# Tuning an antibody Fv against a Lentimonas beta sandwich domain

The target is a glycoside hydrolase family 30 beta sandwich domain-containing protein from an unclassified Lentimonas, possibly just one domain of it. The site combines strands with neighbouring loops and offers aromatic, polar and charged side chains. All structures here are modelled, and every outcome is a prediction drawn from them rather than a measurement.

Target: MAHFSKYIRPGAVRVGLDAALPEGVWATAAQNPDGSFAVVVFNDNTTPRFIEIDFGGQQVATQVSADSLQTILYLN

Starting Fv, the first lead: VH: EVQLLESGPELVRLGASVKVSCKASGYNFIFYVMYWVKQSHGKSLEWIGYIDPFNGDASYNQKFKGKATLTVDKSSSTAFMHLNSLTSEDSAVYYCARDDNLDPSGEAFDYWGQGTSVTVSS VL: DIVMTQAAPSVPVTPGESVSISCRSSKSVKRRFSGNVLYWFLQRPGQSPQLLIYRASNRASGVPDRFSGSGSGTAFTLRISKVEAEDVGVYYCMQDAEIPYTFGGGTKLDVK

Co-folded model of the target and the binder:
């Protein structure tokens, strides 16, 4: 819970996510009032997985650790 | 097209070492972990471990710790398995296999090498 | 280690008939959010294994719909309807719910 409250602030609005997610990986995104995005990614696999996120034409590929919950913070 | 091409058959002596290679093509090598699997003659499959080519970290089945060492060469998109101190029990076919780490269509794909036969002789 | 057991080492079948292959695990293979992480592979003679079913019930890309998987927890079934001659080979279940990943002993499908 502390993970979510650190990056998703009061007034954040859930937004659609343009991402390539492998099996066993889930993600959701919110936009904070200051315009920043928080993408929360959960990997329920026993191996690390790559994901690709499209932030308005900017393609970001990143690895998420096995058995992990991570937040990607995109500023502007 | 994704392809995993393993090195050719090996005939090696007891107590020696062997290095099996698995050259990957058709995809971004660092995006997918690589598994290694052993199949002894007419027997089931045994998972050896995986290697993460992004950072070179490996995870092993406890049974194969000290026997197998997994490495990668990013520049050649090749994974390697080194087997040491060979005994007759190490005679087997060894497969590399790629797990599906990224699939925007949501479909699962699984790719295997053709297998490398290792025969340990006295 | 999770032990995967396929009680039948072989099953004879006539083309056009249906068959079921069983797999049991010594421990649940269900993960919190991914469900039952149980896989079925076919190894045809002289070939590498081929993924048929992932996550207990989902067909892999390109696998005919005559293959289906079912089951939960510790008991799983692969069903092949209208068996064809090309379905000959050894069928393995596997779990990746925890390391080390483990395979069943295999069930040979003997198609006449």
């Amino acid at each position: 819970m502390a993970h979510f409250s650190k990056y998703i602030r009061p007034g954040a609005v859930r937004v659609g996510l343009d991402a390539a997610l492998p099996e066993g990986v889930w993600a959701t995104a919110a936009q904070n009032p200051d315009g920043s995005f928080a993408v929360v990614v959960f990997n329920d696999n026993t191996t690390p997985r790559f994901i690709e996120i499209d932030f308005g034409g900017q393609q970001v590929a990143t690895q998420v650790s096995a058995d992990s919950l991570q937040t990607i913070l995109y500023l502007n | 097209e994704v392809q995993l091409l393993e090195s050719g058959p090996e005939l090696v002596r007891l107590g020696a070492s062997v290095k099996v290679s698995c050259k990957a093509s058709g995809y971004n090598f660092i995006f997918y972990v690589m598994y290694w699997v052993k199949q002894s003659h007419g027997k089931s499959l045994e998972w050896i471990g995986y290697i993460d080519p992004f950072n070179g970290d490996a995870s092993y089945n406890q049974k194969f710790k000290g026997k197998a060492t997994l490495t990668v060469d990013k520049s050649s998109s090749t994974a390697f398995m080194h087997l040491n101190s060979l005994t007759s029990e190490d005679s087997a076919v060894y497969y590399c296999a790629r797990d599906d780490n990224l699939d925007p269509s949501g479909e699962a794909f699984d790719y295997w090498g053709q297998g490398t036969s290792v025969t340990v002789s006295s | 280690d999770i032990v995967m057991t396929q009680a039948a080492p072989s099953v004879p079948v006539t083309p056009g008939e249906s068959v079921s292959i069983s797999c049991r695990s010594s421990k649940s293979v269900k993960r919190r959010f991914s469900g039952n992480v149980l896989y079925w592979f076919l190894q045809r003679p002289g070939q590498s294994p081929q993924l048929l079913i992932y996550r207990a019930s989902n067909r892999a890309s390109g696998v005919p719909d005559r293959f289906s998987g079912s089951g939960s927890g510790t008991a799983f079934t692969l069903r092949i309807s209208k068996v064809e001659a090309e379905d000959v080979g050894v069928y393995y279940c596997m779990q990746d719910a925890e390391i080390p990943y483990t395979f069943g002993g295999g069930t040979k499908l003997d198609v006449k």

Numbering runs sequentially along each chain. Binder residues are marked VH or VL, and unmarked residues are the target's. The site centres on Asp44 through Phe50, flanked by Glu23, Trp26, Phe42, Gln63 and Asp67.

## Mutant 1

Phenylalanine goes in place of both VH Asp99, which salt-bridges Arg49, and VL Arg31, which salt-bridges Asp44 and Asp67. The mutant scores far below the current lead and has no reliable pose. Neutral rings cannot form these charge pairs, which probably explains the drop.

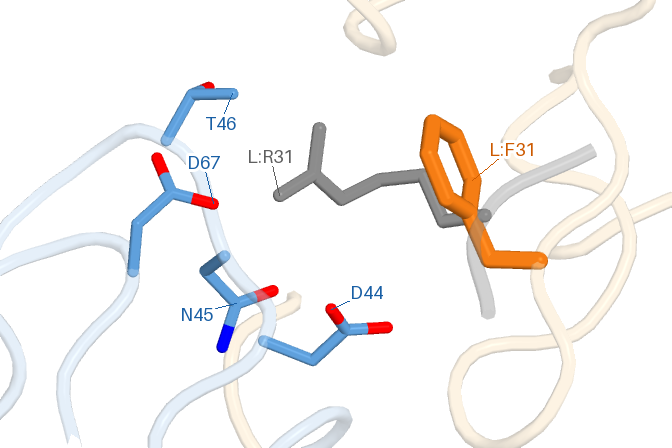
Phenylalanine in place of VL Arg31, overlaid on the lead's pose near Asp44 and Asp67, with the old side chain gray, the new orange and target residues blue. Only one of the repeated predictions is pictured each time, with dashes for its possible hydrogen bonds; a bond that most other predictions lack is treated as absent in the text.

## Mutant 2

VH takes glutamine in place of Phe31, valine in place of Tyr50, glutamate in place of Asp52 and tyrosine in place of Phe54. Between them, the originals touch the target's Thr47, Pro48, Phe50 and Gln63. This scores far below the lead, with its placement uncertain. Losing two aromatic rings plausibly strips away nonpolar packing.

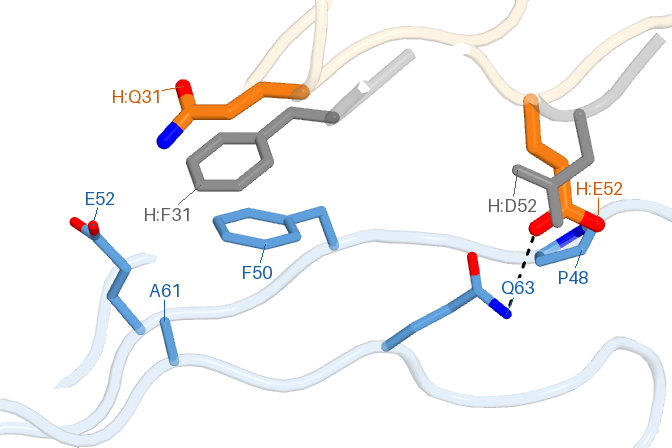
Glutamine at VH 31 and glutamate at VH 52, near Pro48, Phe50 and Gln63.

## Mutant 3

Glutamine stands in place of VH Asp99, the partner of Arg49, and glycine in place of VL Tyr101, which packs against and hydrogen-bonds to Thr46. The pair scores far below the lead and yields no trustworthy complex. Glutamine lacks the charge and glycine the entire side chain; either could be responsible.

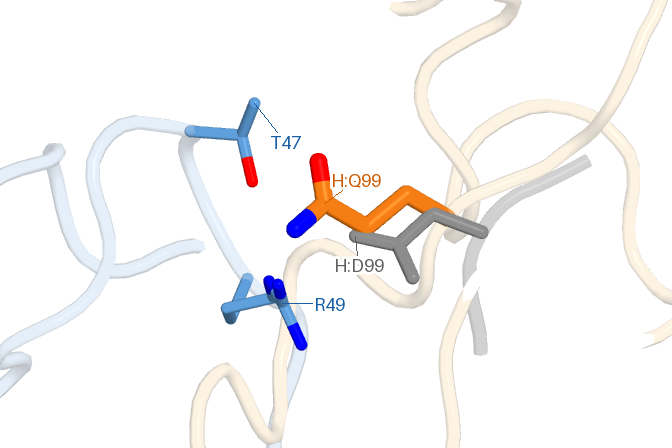
Glutamine at VH 99, overlaid on the lead's pose beside Thr47 and Arg49.

## Mutant 4

Tyrosine in place of VL Arg31, the partner of Asp44 and Asp67, accompanies threonine in place of VL Tyr101, beside Thr46. Scoring far below the lead, this mutant has no dependable pose. Tyrosine cannot balance the aspartates' charge, and threonine is probably too short to reach Thr46.

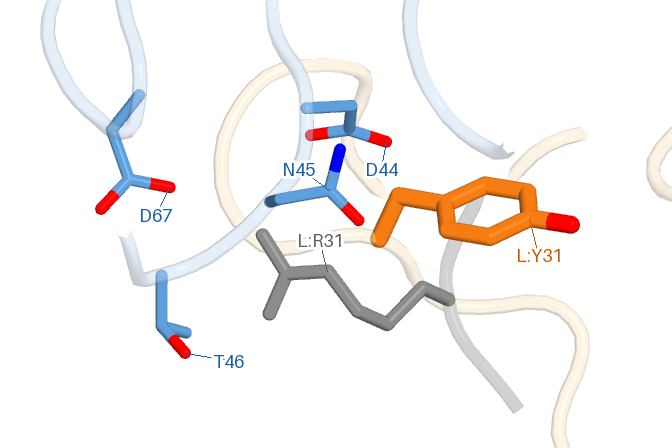
Tyrosine at VL 31, near Asp44, Thr46 and Asp67.

## Mutant 5

VH takes methionine in place of Asn101 (touching Arg49 and the Phe50 backbone), lysine in place of Ser105 (no steady contact) and proline in place of Gly106 (grazing Glu23). Alanine goes in place of VL Ser34, which hydrogen-bonds to Asp44. The mutant scores above the current lead and replaces it.

VH Met101 packs against Pro48 and Phe50, bonding backbone to backbone with the latter, and VH Pro106 meets Arg49. VL Ala34 keeps a backbone bond to Asp44, and VH Pro104 gains one to Glu23. Better nonpolar packing and a stiffer CDR-H3 may both contribute.

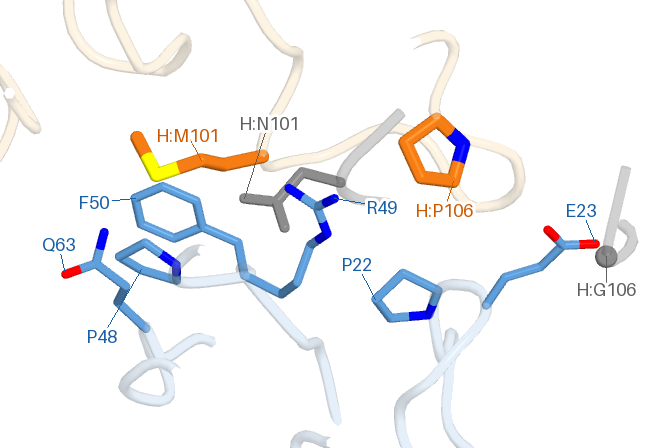
Methionine at VH 101 and proline at VH 106, among Glu23, Pro48, Arg49 and Phe50.

## Mutant 6

VH receives arginine in place of Asp52, tyrosine in place of Phe54, leucine in place of Asp100 and isoleucine in place of Leu102. The first two originals contact Gln63, VH Asp100 bonds to Arg49 through its backbone, and VH Phe54 and Leu102 touch Phe50. The result scores far below the lead, without a credible pose. Long arginine may not fit aspartate's space, though blame cannot be assigned.

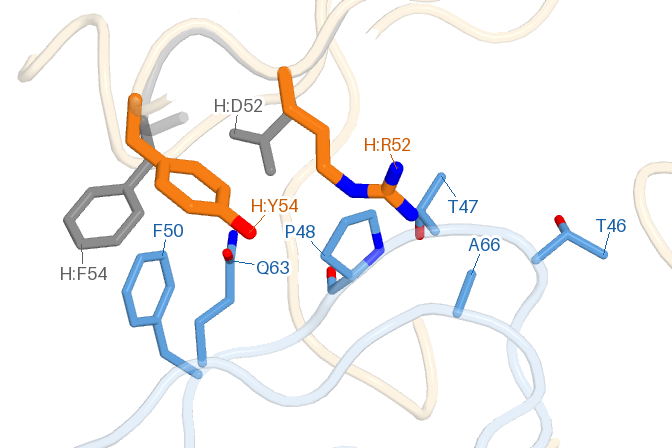
Tyrosine at VH 54 and arginine at VH 52, overlaid on the lead's pose near Pro48, Phe50 and Gln63.

## Mutant 7

Glutamate goes in place of VH Asp52, which hydrogen-bonds to Gln63, and serine in place of VH Asp100, whose backbone binds Arg49. Again the mutant scores far below the lead and cannot be placed reliably. Glutamate preserves the charge, so length may matter at VH 52, or VH Asp100 may help shape its loop.

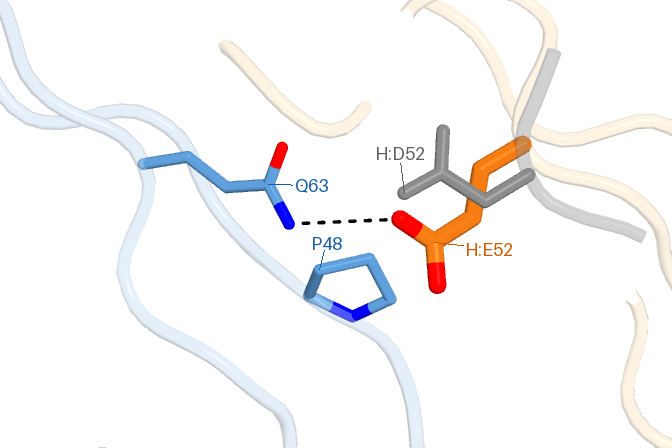
Glutamate at VH 52, beside Pro48 and Gln63.

## Mutant 8

Leucine in place of VH Asp99, opposite Arg49, comes with phenylalanine in place of VL Ile99, which brushes Thr46. Together they score far below the lead, leaving the pose unresolved. Every neutral replacement for VH Asp99 has fared similarly, suggesting that its carboxylate matters, though each had a companion swap.

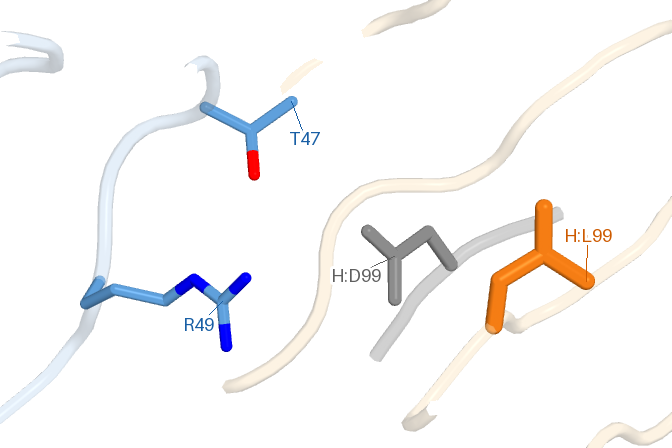
Leucine at VH 99, beside Thr47 and Arg49.

## Mutant 9

VH takes glutamate in place of Tyr50 (touching Thr46 through Pro48) and isoleucine in place of Leu102 (on Phe50). VL takes isoleucine in place of Phe33 (against Gly24, Trp26, Phe42 and Asp44) and valine in place of Ala97 (grazing Thr46). The combination scores far below the lead, with no convincing pose. Neither ring's replacement is likely to cover the same broad surface.

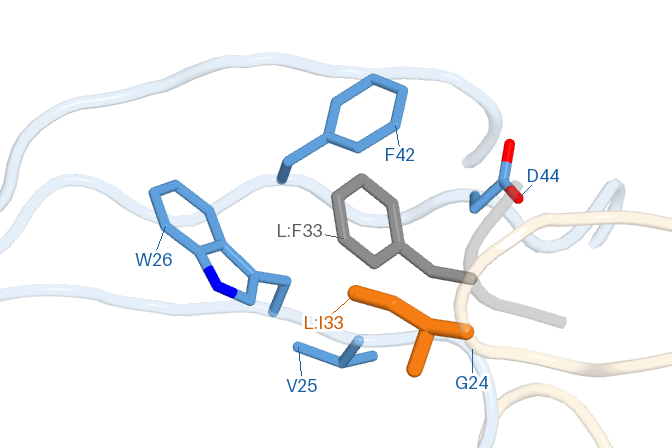
Isoleucine at VL 33, overlaid on the lead's pose near Gly24, Trp26, Phe42 and Asp44.

## Mutant 10

Serine goes in place of VH Pro53 and proline in place of VH Ala108; neither original steadily touches the target. This mutant scores above the current lead and takes over. The new residues make no steady contact either, and the bonds from VH Asp99 and Asp100 to Arg49 drop out. The contacts do not explain the gain, which may reflect loop shape.

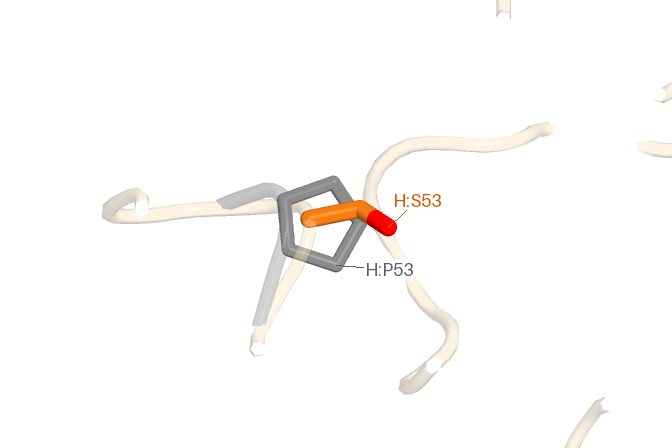
Serine at VH 53, with no target residue close enough to draw.

## Mutant 11

Tyrosine stands in place of VH Pro106, now only brushing Arg49, and tryptophan in place of VL Phe33, against Trp26 and Phe42. The mutant scores below the lead. Yet VL Trp33 keeps the same partners, VH Tyr106 adds contacts with Asn45, Thr47 and Arg49, and the Arg49 salt bridge returns. Contacts from VH Lys105 and VL Arg55 to Glu23 disappear, so the larger rings may shift the fit.

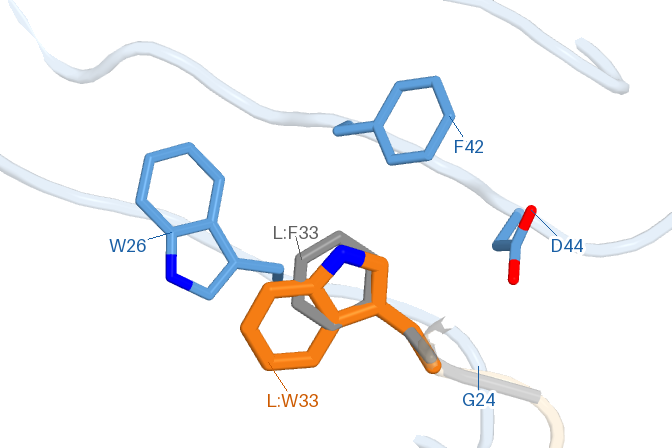
Tryptophan at VL 33, among Gly24, Trp26, Phe42 and Asp44.

## Mutant 12

Leucine goes in place of VH Tyr50, which covers Thr46 through Pro48. VL takes lysine in place of Arg31 (bridging Asp44 and Asp67), leucine in place of Asp96 and glutamine in place of Tyr101 (both bonded to Thr46). The set scores below the lead.

VH Leu50 hardly reaches the threonines, and VL Lys31 salt-bridges only Asp67. VL Leu96 and Gln101 keep their hydrogen bonds, but the ring's packing is gone. These partial substitutes probably add up to a looser fit.

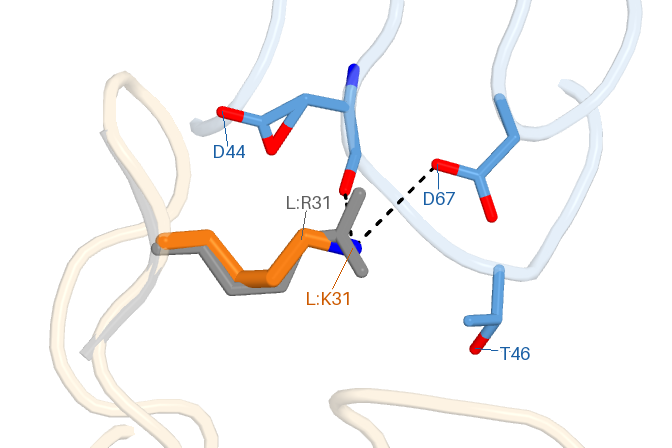
Lysine at VL 31, near Asp44, Thr46 and Asp67.

## Mutant 13

VH takes threonine in place of both Met34 (no steady contact) and Met101 (on Pro48 and Phe50), plus glutamine in place of Leu102 (on Phe50). Phenylalanine goes in place of VL Tyr101, at Thr46. Here too the mutant scores below the lead. VH Thr101 and Gln102 largely give up packing against Phe50, while VL Phe101 lacks the hydroxyl that bonded to Thr46. Either loss could account for the decline.

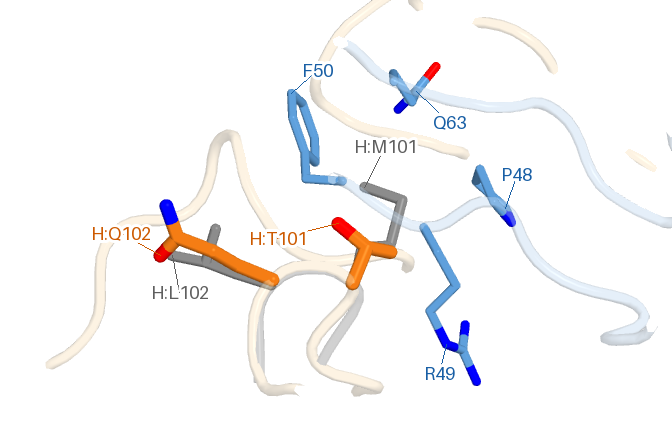
Threonine at VH 101 and glutamine at VH 102, near Pro48, Arg49 and Phe50.

## Mutant 14

Aspartate in place of VH Tyr50, over Thr46 through Pro48, joins phenylalanine in place of VH Asn55, which skims Gln63. These swaps score far below the lead, and the pose becomes uncertain. A short, charged side chain probably suits this uncharged patch poorly.

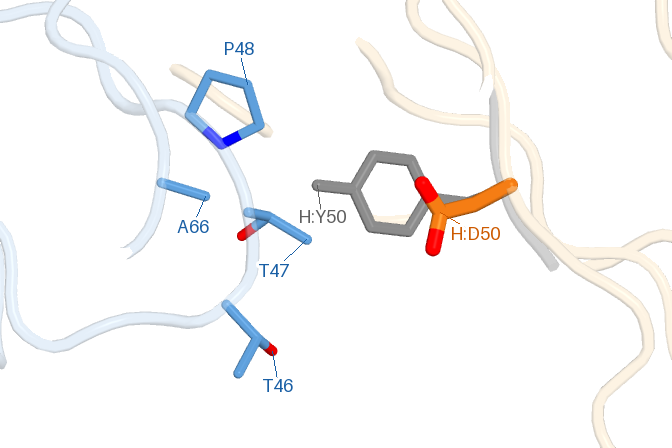
Aspartate at VH 50, overlaid on the lead's pose near Thr46, Thr47 and Pro48.

## Mutant 15

Arginine goes in place of VH Leu102, which rests on Phe50, and lysine in place of VH Glu107, which has no steady partner. The mutant scores above the current lead and succeeds it.

VH Arg102 still packs against Phe50, while VH Lys107 makes no steady contact. VH Asp99, Asp100 and Pro106 re-engage Arg49, and VL Arg55 no longer sits close to that like charge. Arginine can lie well along an aromatic ring, and added positive charge may suit this acidic target, but neither swap is tested alone.

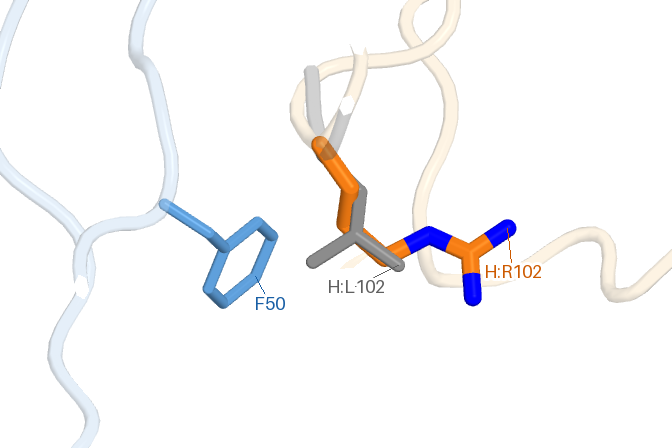
Arginine at VH 102, beside Phe50.

## What the predictions favor

Mutant 15 is the best design, scoring far above the start with a confidently modelled interface. It carries VH Ser53, Met101, Arg102, Lys105, Pro106, Lys107 and Pro108, plus VL Ala34.

Final Fv: VH: EVQLLESGPELVRLGASVKVSCKASGYNFIFYVMYWVKQSHGKSLEWIGYIDSFNGDASYNQKFKGKATLTVDKSSSTAFMHLNSLTSEDSAVYYCARDDMRDPKPKPFDYWGQGTSVTVSS VL: DIVMTQAAPSVPVTPGESVSISCRSSKSVKRRFAGNVLYWFLQRPGQSPQLLIYRASNRASGVPDRFSGSGSGTAFTLRISKVEAEDVGVYYCMQDAEIPYTFGGGTKLDVK

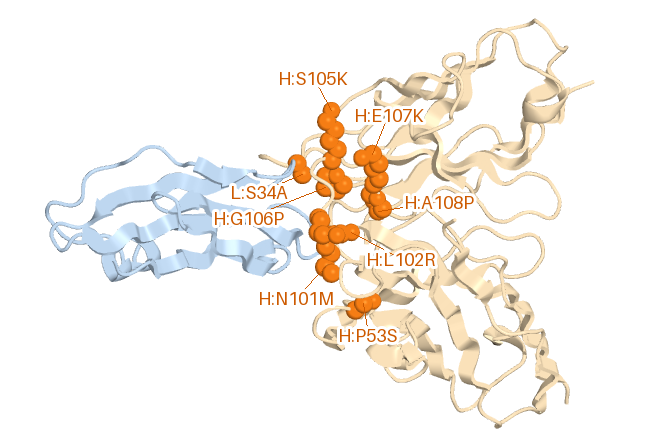
The final complex, with target pale blue, binder pale orange and side chains changed from the start as orange spheres.

Every mutant combines swaps, so preferences at single positions are inferences. The predictions favor complementary charges, with arginine at VL 31 for Asp44 and Asp67 and aspartate at VH 99 for Arg49. They favor tyrosines at VH 50 and VL 101, which both pack and hydrogen-bond around Thr46, phenylalanine at VL 33 against Trp26 and Phe42, and a short aspartate at VH 52 for Gln63.

The target's Phe50 appears to want broad cover, from phenylalanines at VH 31 and 54 and long side chains at VH 101 and 102. Prolines at VH 106 and 108 may steady CDR-H3. The predictions disfavor neutralizing the charge pairs, trading the interface rings for smaller or acidic residues, and adding bulk merely to gain contacts.